# Tuning a nanobody against natural cytotoxicity triggering receptor 3

The starting design is a nanobody that sets all three binding loops, CDR1 to CDR3, against natural cytotoxicity triggering receptor 3 from Anura (frogs and toads). All structures and binding effects described here are predicted by computer, not measured.

Target, possibly one domain of the receptor: MRGLALLLLLGALRGCLLQNIRVSQIPAVSATEGSTVTLQCHYTLSSTEKGTAGWYRWYRHVLGGPEVSNDSGNFMGRVSRAFQNEFINNRSASIQLHRVQISDTGMFICEVTLEPNPQGHGNGTFLTVTADVTES

Starting nanobody: QVQLQESGGGSVQAGGSLRLSCVASGSDGFILRMDWYRQAPGKQRELVAGIYASGIIRYGDFVKGRFTISRDNAKNTVYLQMDSLKPEDTAVYYCAAAVVYDGSGPYIYWGHGTQVTVSS

In silico complex, binder last:
Amino acid sequence: MRGLALLLLLGALRGCLLQNIRVSQIPAVSATEGSTVTLQCHYTLSSTEKGTAGWYRWYRHVLGGPEVSNDSGNFMGRVSRAFQNEFINNRSASIQLHRVQISDTGMFICEVTLEPNPQGHGNGTFLTVTADVTES
Amino acid sequence: QVQLQESGGGSVQAGGSLRLSCVASGSDGFILRMDWYRQAPGKQRELVAGIYASGIIRYGDFVKGRFTISRDNAKNTVYLQMDSLKPEDTAVYYCAAAVVYDGSGPYIYWGHGTQVTVSS
Repeated sequence: MRGLALLLLLGALRGCLLQNIRVSQIPAVSATEGSTVTLQCHYTLSSTEKGTAGWYRWYRHVLGGPEVSNDSGNFMGRVSRAFQNEFINNRSASIQLHRVQISDTGMFICEVTLEPNPQGHGNGTFLTVTADVTES
Repeated sequence: QVQLQESGGGSVQAGGSLRLSCVASGSDGFILRMDWYRQAPGKQRELVAGIYASGIIRYGDFVKGRFTISRDNAKNTVYLQMDSLKPEDTAVYYCAAAVVYDGSGPYIYWGHGTQVTVSS
């Protein structure tokens, strides 16, 4: 009786806290130097419970690497983020990277954190930036 | 940005009760959670209770049912009802809010704290 009741309580608590998340990114995207590129990221939940909120981050190279931020670092002033209502209601964590440079070529990883849970990340988007080519 | 104002602190005898309040104002972001922390002299700041935007509640282990957190959504206010107070509950109690702006954050804002003193 006590063991079964404890397991049921723990199961109920885990049911409330064990919401699974899947984070999806486009595997590859190309852009011409100087242009704006959208790095697409969306998430899905195993439950449709209301009131879920959180944040998202983008990392350069690897998960937990240099953050892609408009406020500091190598991407300062070049990042536009999905609005809060798009993040919560449309489940979008997409960003736009403006004035892309050839040195921006590489891997970008999206991480989504909801409170109290869950957290997940995508498999990455490889951005290829090529030089601007004009006909003579 | 977000401003937090605590009230309700004071001095009580052991076994007494106090009710703390924290009002959040100036919010142009989304408040993910509001928490109560405490810090006694010579000790690290520790979580007392928290409430998420979803309504999920958490308590520090030492609370053991003596304190209750609640929220008034209309007033952006959280309360901490503290019952059966002990001298070891003597500390400065801080309100904290975790806030996001367009999914960026979290940014943590702290109140100035309110003193709670429990005499034996």

Numbering is sequential along each chain rather than by an antibody scheme, and residues are the nanobody's unless marked as the target's.

In CDR1, Phe30 and Leu32 cover target Ala53 through Trp55, and Arg33 forms a salt bridge with target Glu115. In CDR2, Tyr52 and Ile56 meet target Pro116. CDR3 uses its backbone to hydrogen-bond with target Tyr56, Arg57, Arg81 and Gln84.

## Ser54 to Thr, Pro106 to Phe, Tyr107 to Ser

Problem: Pro106 rests on target Trp55, while Ser54 grazes target Gly51 and Tyr107 grazes target Asp71. What happens when all three change?

Solution: The mutant ranks far worse, with no reliable bound pose. Losing proline's rigid ring may unsettle CDR3, but no single change can be blamed.

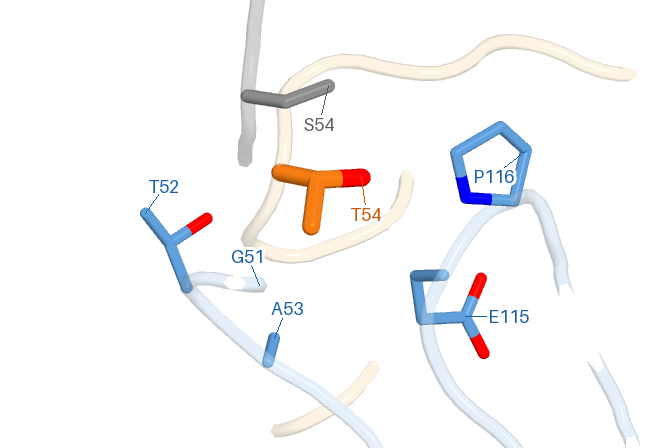
Ser54 to Thr near target Gly51, Thr52 and Ala53, with the old side chain gray, the new one orange and target residues blue. The close-ups each come from a single predicted structure, whose polar contacts are dashed; some don't hold up in repeat predictions, and the text doesn't count them.

## Ser104 to Met

Problem: Ser104 in CDR3 lies against target Arg81. How does a longer, nonpolar side chain fare?

Solution: Predicted binding is improved, and Met104 is carried forward. It only brushes target Asp71 and Arg81, so the contacts do not explain the gain.

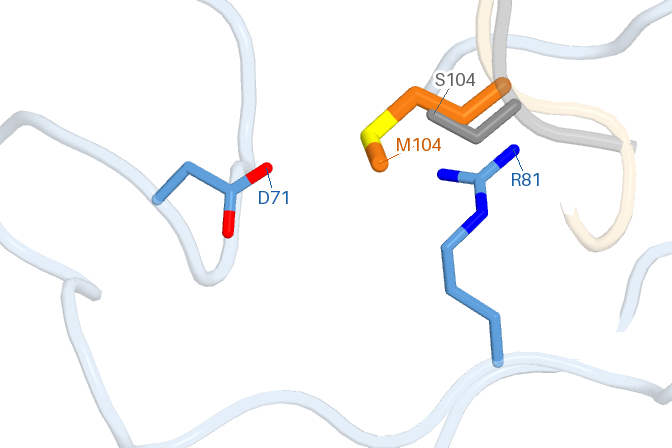
Ser104 to Met beside target Asp71 and Arg81.

## Gly105 to Pro

Problem: The backbone of Gly105 hydrogen-bonds to target Arg57. What does proline do to the best design so far?

Solution: The modelled interface deteriorates sharply. Pro105 presses against target Trp55 and Arg57, but the glycine's hydrogen bond disappears, as does one from Asp102 to the backbone of target Gln84. In this setting, the added packing may not repay the lost bonds.

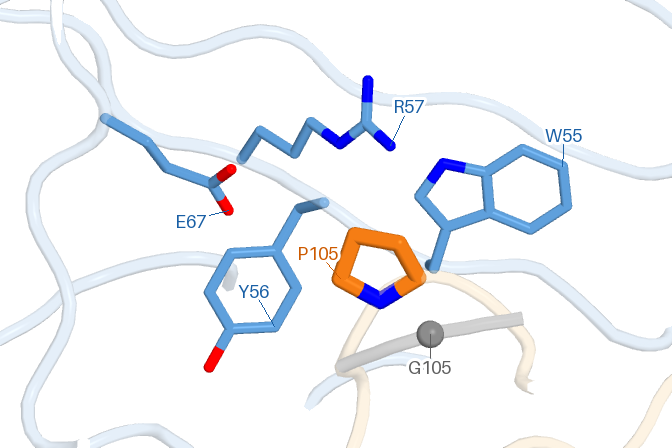
Gly105 to Pro with target Trp55, Tyr56, Arg57 and Glu67.

## Ile57 to Lys

Problem: Ile57 in CDR2 makes no lasting contact with the target. Does a positive charge here matter?

Solution: Predicted binding is essentially unchanged, and the change is not kept. Lysine finds no steady partner either, which probably explains the tolerance.

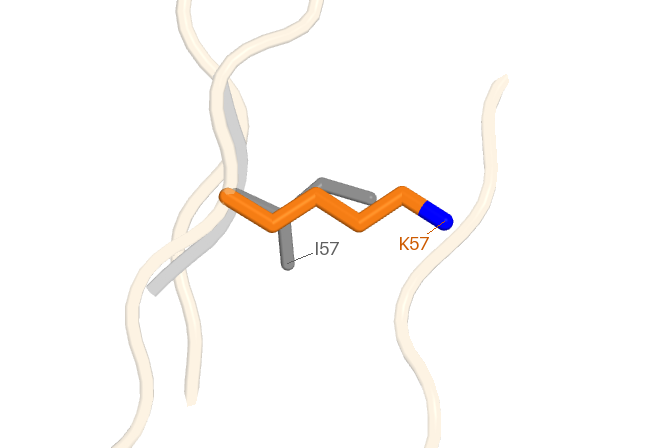
Ile57 to Lys, with no target residue near enough to draw.

## Tyr101 to Asn

Problem: Tyr101 in CDR3 only skims target Gln84. What follows from swapping its ring for a small amide?

Solution: Predicted affinity is lower. Asn101 skims the same residue, and Val100 and Met104 even gain packing, so the contacts leave the loss unexplained. The ring may help shape the loop.

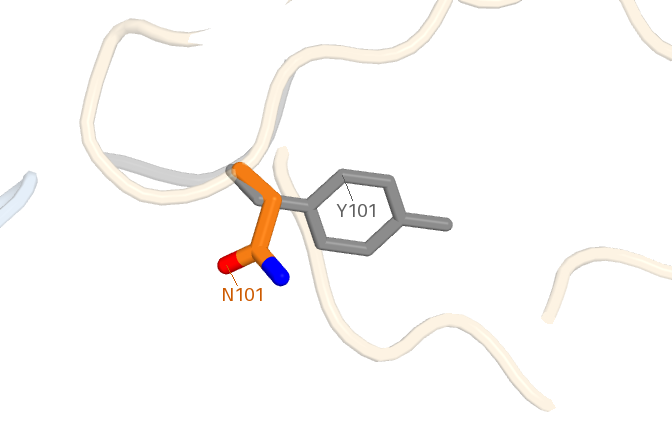
Tyr101 to Asn, with the old nanobody laid onto the new pose and no target residue near enough to draw.

## Leu32 to Glu, Tyr52 to Lys, Gly103 to Tyr

Problem: Leu32 covers target Ala53, Gly54 and Trp55, and Tyr52 meets target Glu115 and Pro116. The Gly103 backbone bonds to target Tyr56, Arg81 and Gln84. How do two charges and a large ring fare?

Solution: Predicted binding is greatly reduced, and no dependable pose emerges. Charges may suit these packed sites poorly, or tyrosine may crowd the CDR3 backbone.

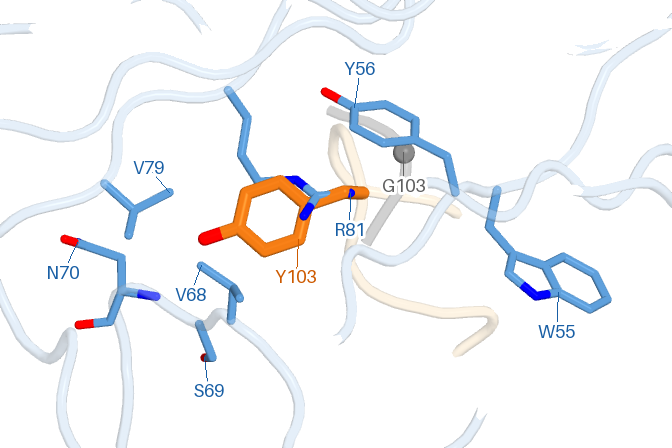
Gly103 to Tyr, laid onto the earlier design's pose, near target Trp55, Tyr56 and Arg81.

## Ile56 to Gln, Val100 to Leu, Pro106 to Met

Problem: Ile56 leans on target Pro116, and Pro106 on target Trp55. Val100 lightly touches target Gly54, Trp55 and Gln84. What do more flexible side chains bring?

Solution: This mutant ranks far worse and cannot be placed with confidence. Replacing Pro106 again accompanies a large loss, which suggests a role for it without isolating one.

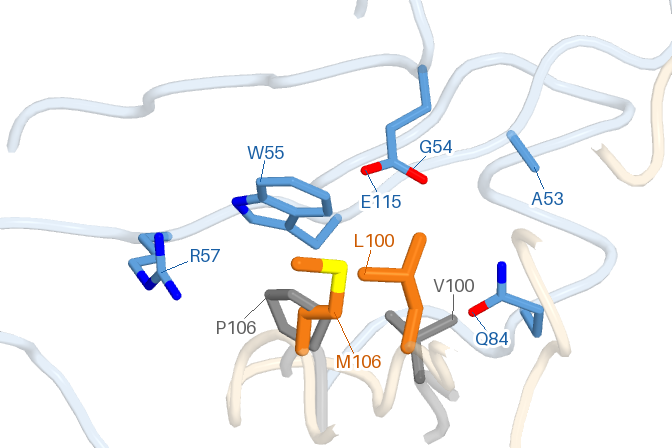
Val100 to Leu and Pro106 to Met, laid onto the earlier design's pose, near target Gly54, Trp55 and Gln84.

## Leu32 to Asn, Ile57 to Asp, Tyr101 to Trp

Problem: Leu32 lies over target Ala53 through Trp55, Ile57 has no steady partner, and Tyr101 grazes target Gln84. How does this combination rank?

Solution: It ranks far worse. Asn32 still meets target Ala53 and hydrogen-bonds to target Gly54 and Glu115, but leaves target Trp55. Phe30 also loses the packing on target Gln84 and Ile88 that it has in the best design so far. Asp57 and Trp101 add no contacts. The new bonds may be a poor trade for nonpolar packing.

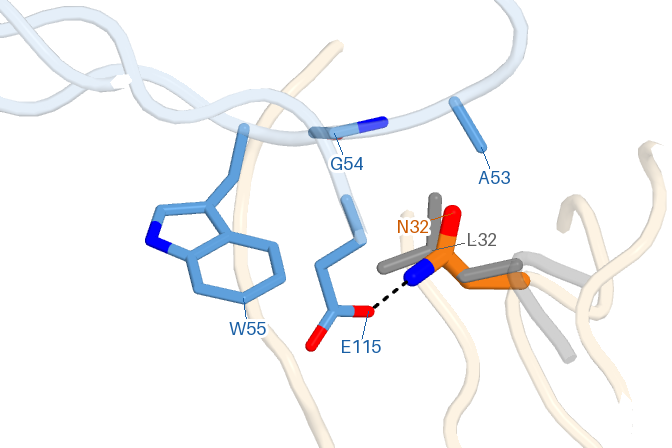
Leu32 to Asn with target Ala53, Gly54, Trp55 and Glu115.

## Phe30 to Met, Asp102 to Asn, Gly105 to Pro

Problem: Phe30 contacts target Ala53, Gln84 and Ile88. Asp102 touches target Phe83 and bonds to target Arg81 and Gln84, while Gly105 bonds to target Arg57. What is the joint effect of changing them?

Solution: The changes are predicted to diminish binding. Met30 keeps the same neighbors and Pro105 meets target Trp55 and Arg57, but Asn102 retains only the backbone bond to target Arg81. Lost hydrogen bonds or the missing aromatic ring could be responsible.

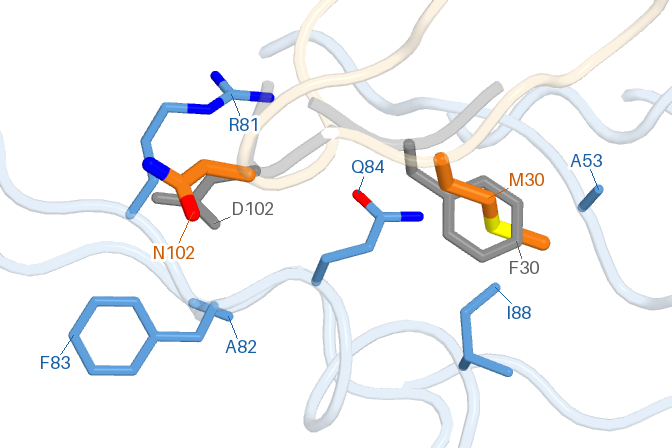
Asp102 to Asn and Phe30 to Met near target Arg81, Phe83, Gln84 and Ile88.

## Ser54 to Thr, Gly103 to Val, Gly105 to Pro

Problem: Ser54 now has no steady contact. Gly103 bonds to target Tyr56, Arg81 and Gln84, and Gly105 to target Arg57. What happens when all three gain bulk?

Solution: The modelled interface improves, and all three changes join Met104 in the best design so far. Val103 keeps the backbone bonds to target Tyr56 and Arg81 while nestling among target Trp55, Tyr56, Phe83, Gln84 and Phe87. Thr54 reaches target Thr52, and Pro105 lies on target Trp55 and Arg57.

Filling that largely aromatic pocket is a plausible source of the gain, though valine is not tested alone. Pro105 ranks far worse by itself, so its companions appear to offset or alter its effect.

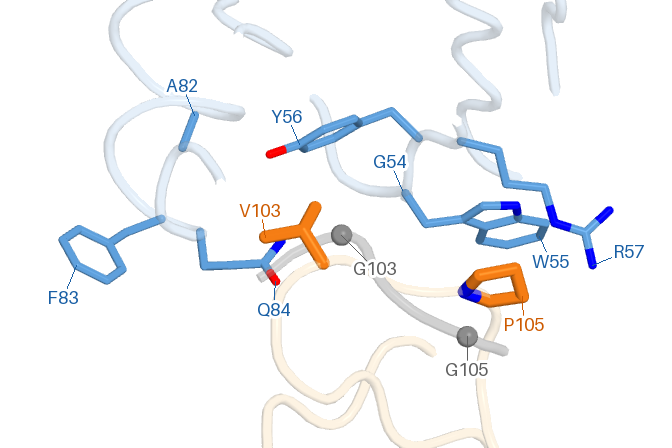
Gly103 to Val and Gly105 to Pro with target Trp55, Tyr56, Arg57, Phe83 and Gln84.

## Val103 to Thr, Met104 to Pro, Pro105 to Gly

Problem: Val103 occupies the aromatic pocket, Met104 rests on target Arg81, and Pro105 on target Trp55 and Arg57. What comes of adding a hydroxyl and shifting the proline?

Solution: Predicted affinity is much lower. Thr103 sits by target Asp71, without the pocket contacts or backbone bonds. Pro104 meets target Arg57, Glu67 and Arg81, and Gly105 makes only faint contact. Added polarity or altered backbone stiffness may displace the loop.

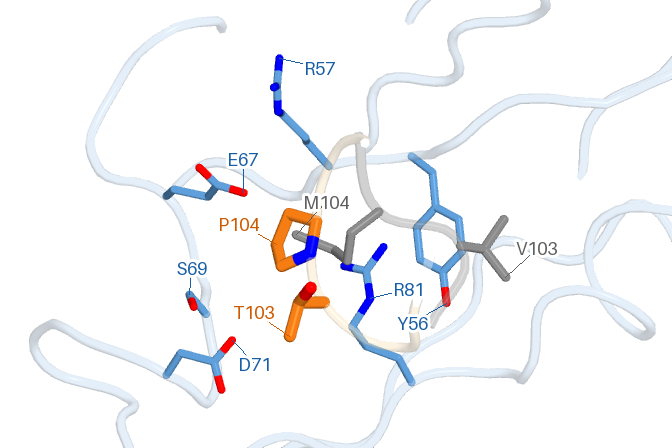
Val103 to Thr and Met104 to Pro near target Arg57, Glu67, Asp71 and Arg81, with the old nanobody laid onto the new pose.

## Phe30 to Met, Val103 to Leu, Met104 to Gly

Problem: Phe30 touches target Ala53, Gln84 and Ile88, Val103 sits in the pocket, and Met104 meets target Arg81. How does resizing them affect the design?

Solution: The modelled interface deteriorates greatly. Leu103 keeps the backbone bonds but loses packing on target Trp55 and Phe83, while Met30 and Gly104 hardly reach the target. The pocket may select for shape as well as nonpolar character.

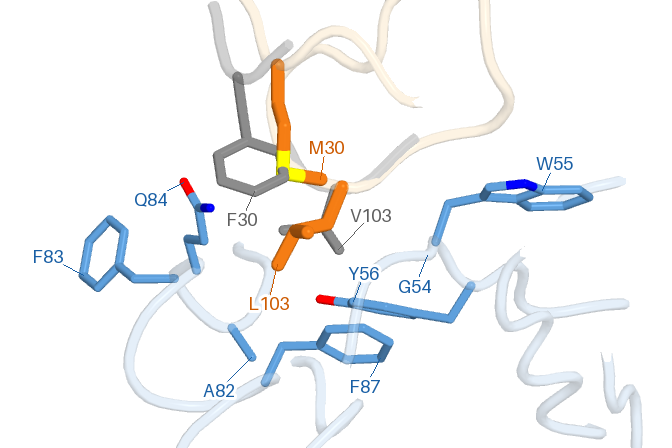
Val103 to Leu and Phe30 to Met with target Trp55, Tyr56, Phe83, Gln84 and Phe87.

## Leu32 to Ile, Tyr52 to Phe, Met104 to Phe

Problem: Leu32 contacts target Ala53, Trp55 and Glu115, Tyr52 meets target Glu115 and Pro116, and Met104 meets target Arg81. What do these nonpolar replacements do?

Solution: Predicted binding is sharply reduced, leaving no trustworthy pose. Altered branching, the lost hydroxyl or the added ring could each contribute.

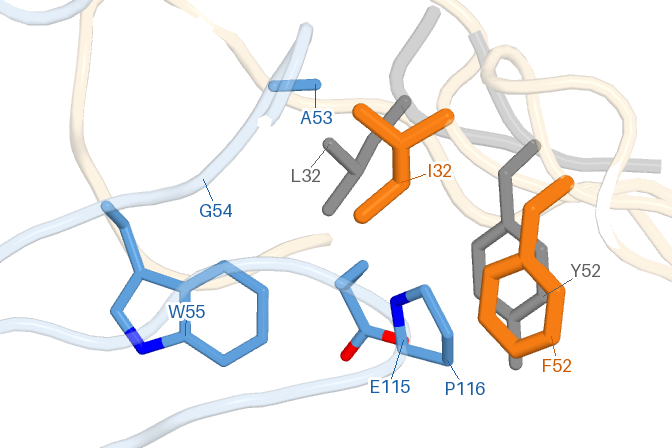
Leu32 to Ile and Tyr52 to Phe near target Ala53, Trp55, Glu115 and Pro116.

## Arg33 to Ser, Tyr52 to Leu, Pro105 to Lys

Problem: Arg33 pairs with target Glu115, Tyr52 lies on target Glu115 and Pro116, and Pro105 on target Trp55 and Arg57. Where does this mutant rank?

Solution: It ranks far worse, with no convincing placement. Serine cannot form the salt bridge, and lysine would bring a like charge near target Arg57. Either may hurt.

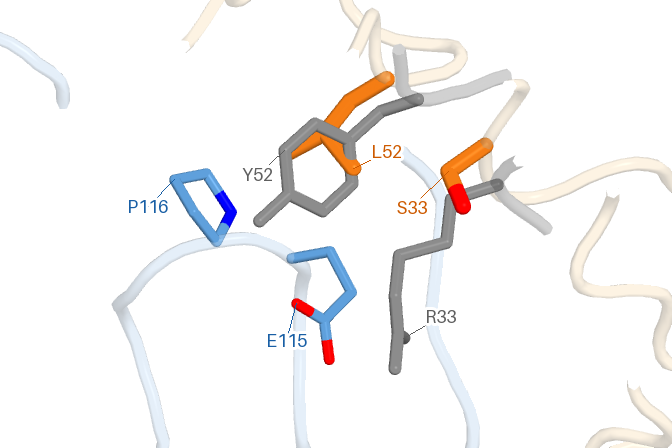
Tyr52 to Leu and Arg33 to Ser beside target Glu115 and Pro116.

## Ile57 to Thr, Val100 to Ser, Asp102 to Asn

Problem: Ile57 has no steady contact, Val100 brushes target Gly54 and Gln84, and the Asp102 backbone bonds to target Arg81. How do neutral, polar side chains fare here?

Solution: Together they are predicted to boost binding, and all are kept. Thr57 still lacks a partner, Ser100 grazes target Gly54, and Asn102 preserves the backbone bond. Arg33 gains packing on target Glu115, while Met104 loses its packing on target Arg81. A snugger salt bridge may help, but the contacts offer no clear explanation.

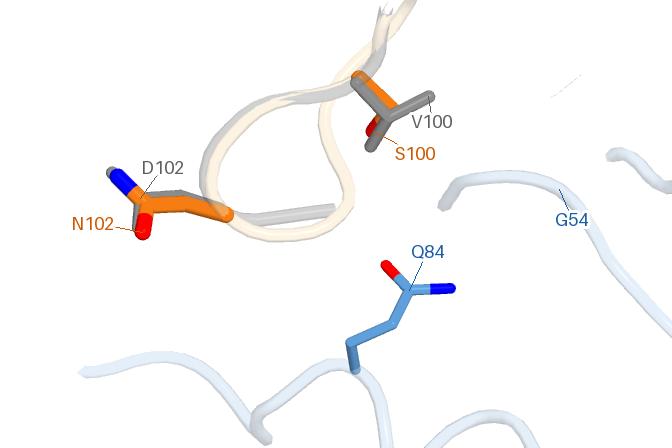
Asp102 to Asn and Val100 to Ser near target Gly54 and Gln84.

## Phe30 to Met

Problem: Phe30 now rests on Gln84 and Ile88 in a target helix. What does methionine do as the only change?

Solution: Predicted affinity is lower, so Phe30 stays. Met30 touches the same residues, so the contacts alone do not explain it. A rigid, flat ring may fit this surface better than a flexible chain.

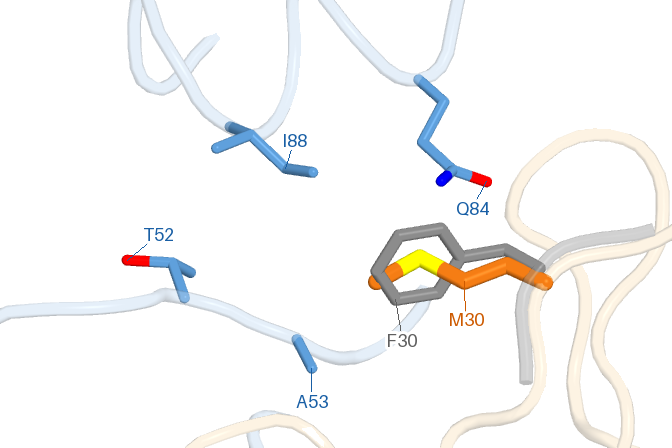
Phe30 to Met with target Thr52, Ala53, Gln84 and Ile88.

## The resulting design

The best design overall carries Ser54 to Thr, Ile57 to Thr, Val100 to Ser, Asp102 to Asn, Gly103 to Val, Ser104 to Met and Gly105 to Pro. It ranks far better than the start, and its interface is predicted with confidence.

Final nanobody: QVQLQESGGGSVQAGGSLRLSCVASGSDGFILRMDWYRQAPGKQRELVAGIYATGITRYGDFVKGRFTISRDNAKNTVYLQMDSLKPEDTAVYYCAAAVSYNVMPPYIYWGHGTQVTVSS

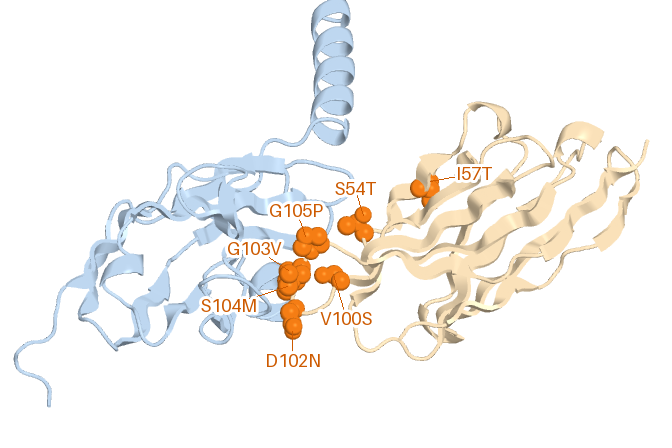
The whole final complex, with the target pale blue, the nanobody pale orange and side chains that differ from the start as orange spheres.

## What this target wants

The predictions favor a CDR3 whose backbone bonds to target Tyr56 and Arg81 while a compact, nonpolar Val103 fills the aromatic pocket. Pro105 and Pro106 cover target Trp55, although Pro105 is favored only alongside Val103 and Thr54.

Around this core, the models favor aromatic Phe30 on the target helix, nonpolar Leu32 by target Trp55, positive Arg33 at target Glu115, and Tyr52 and Ile56 against target Pro116. Of these, only Phe30 is tested alone. Methionine is preferred to serine at 104 for unclear reasons, and neutral, polar residues suit 57, 100 and 102 as a group.

The predictions argue against Met at 30 and Asn at 101. On the weaker evidence of combined changes, they also discourage polar residues at 32 or 103, bulkier ones at 103, and giving up Arg33, Tyr52 or Pro106.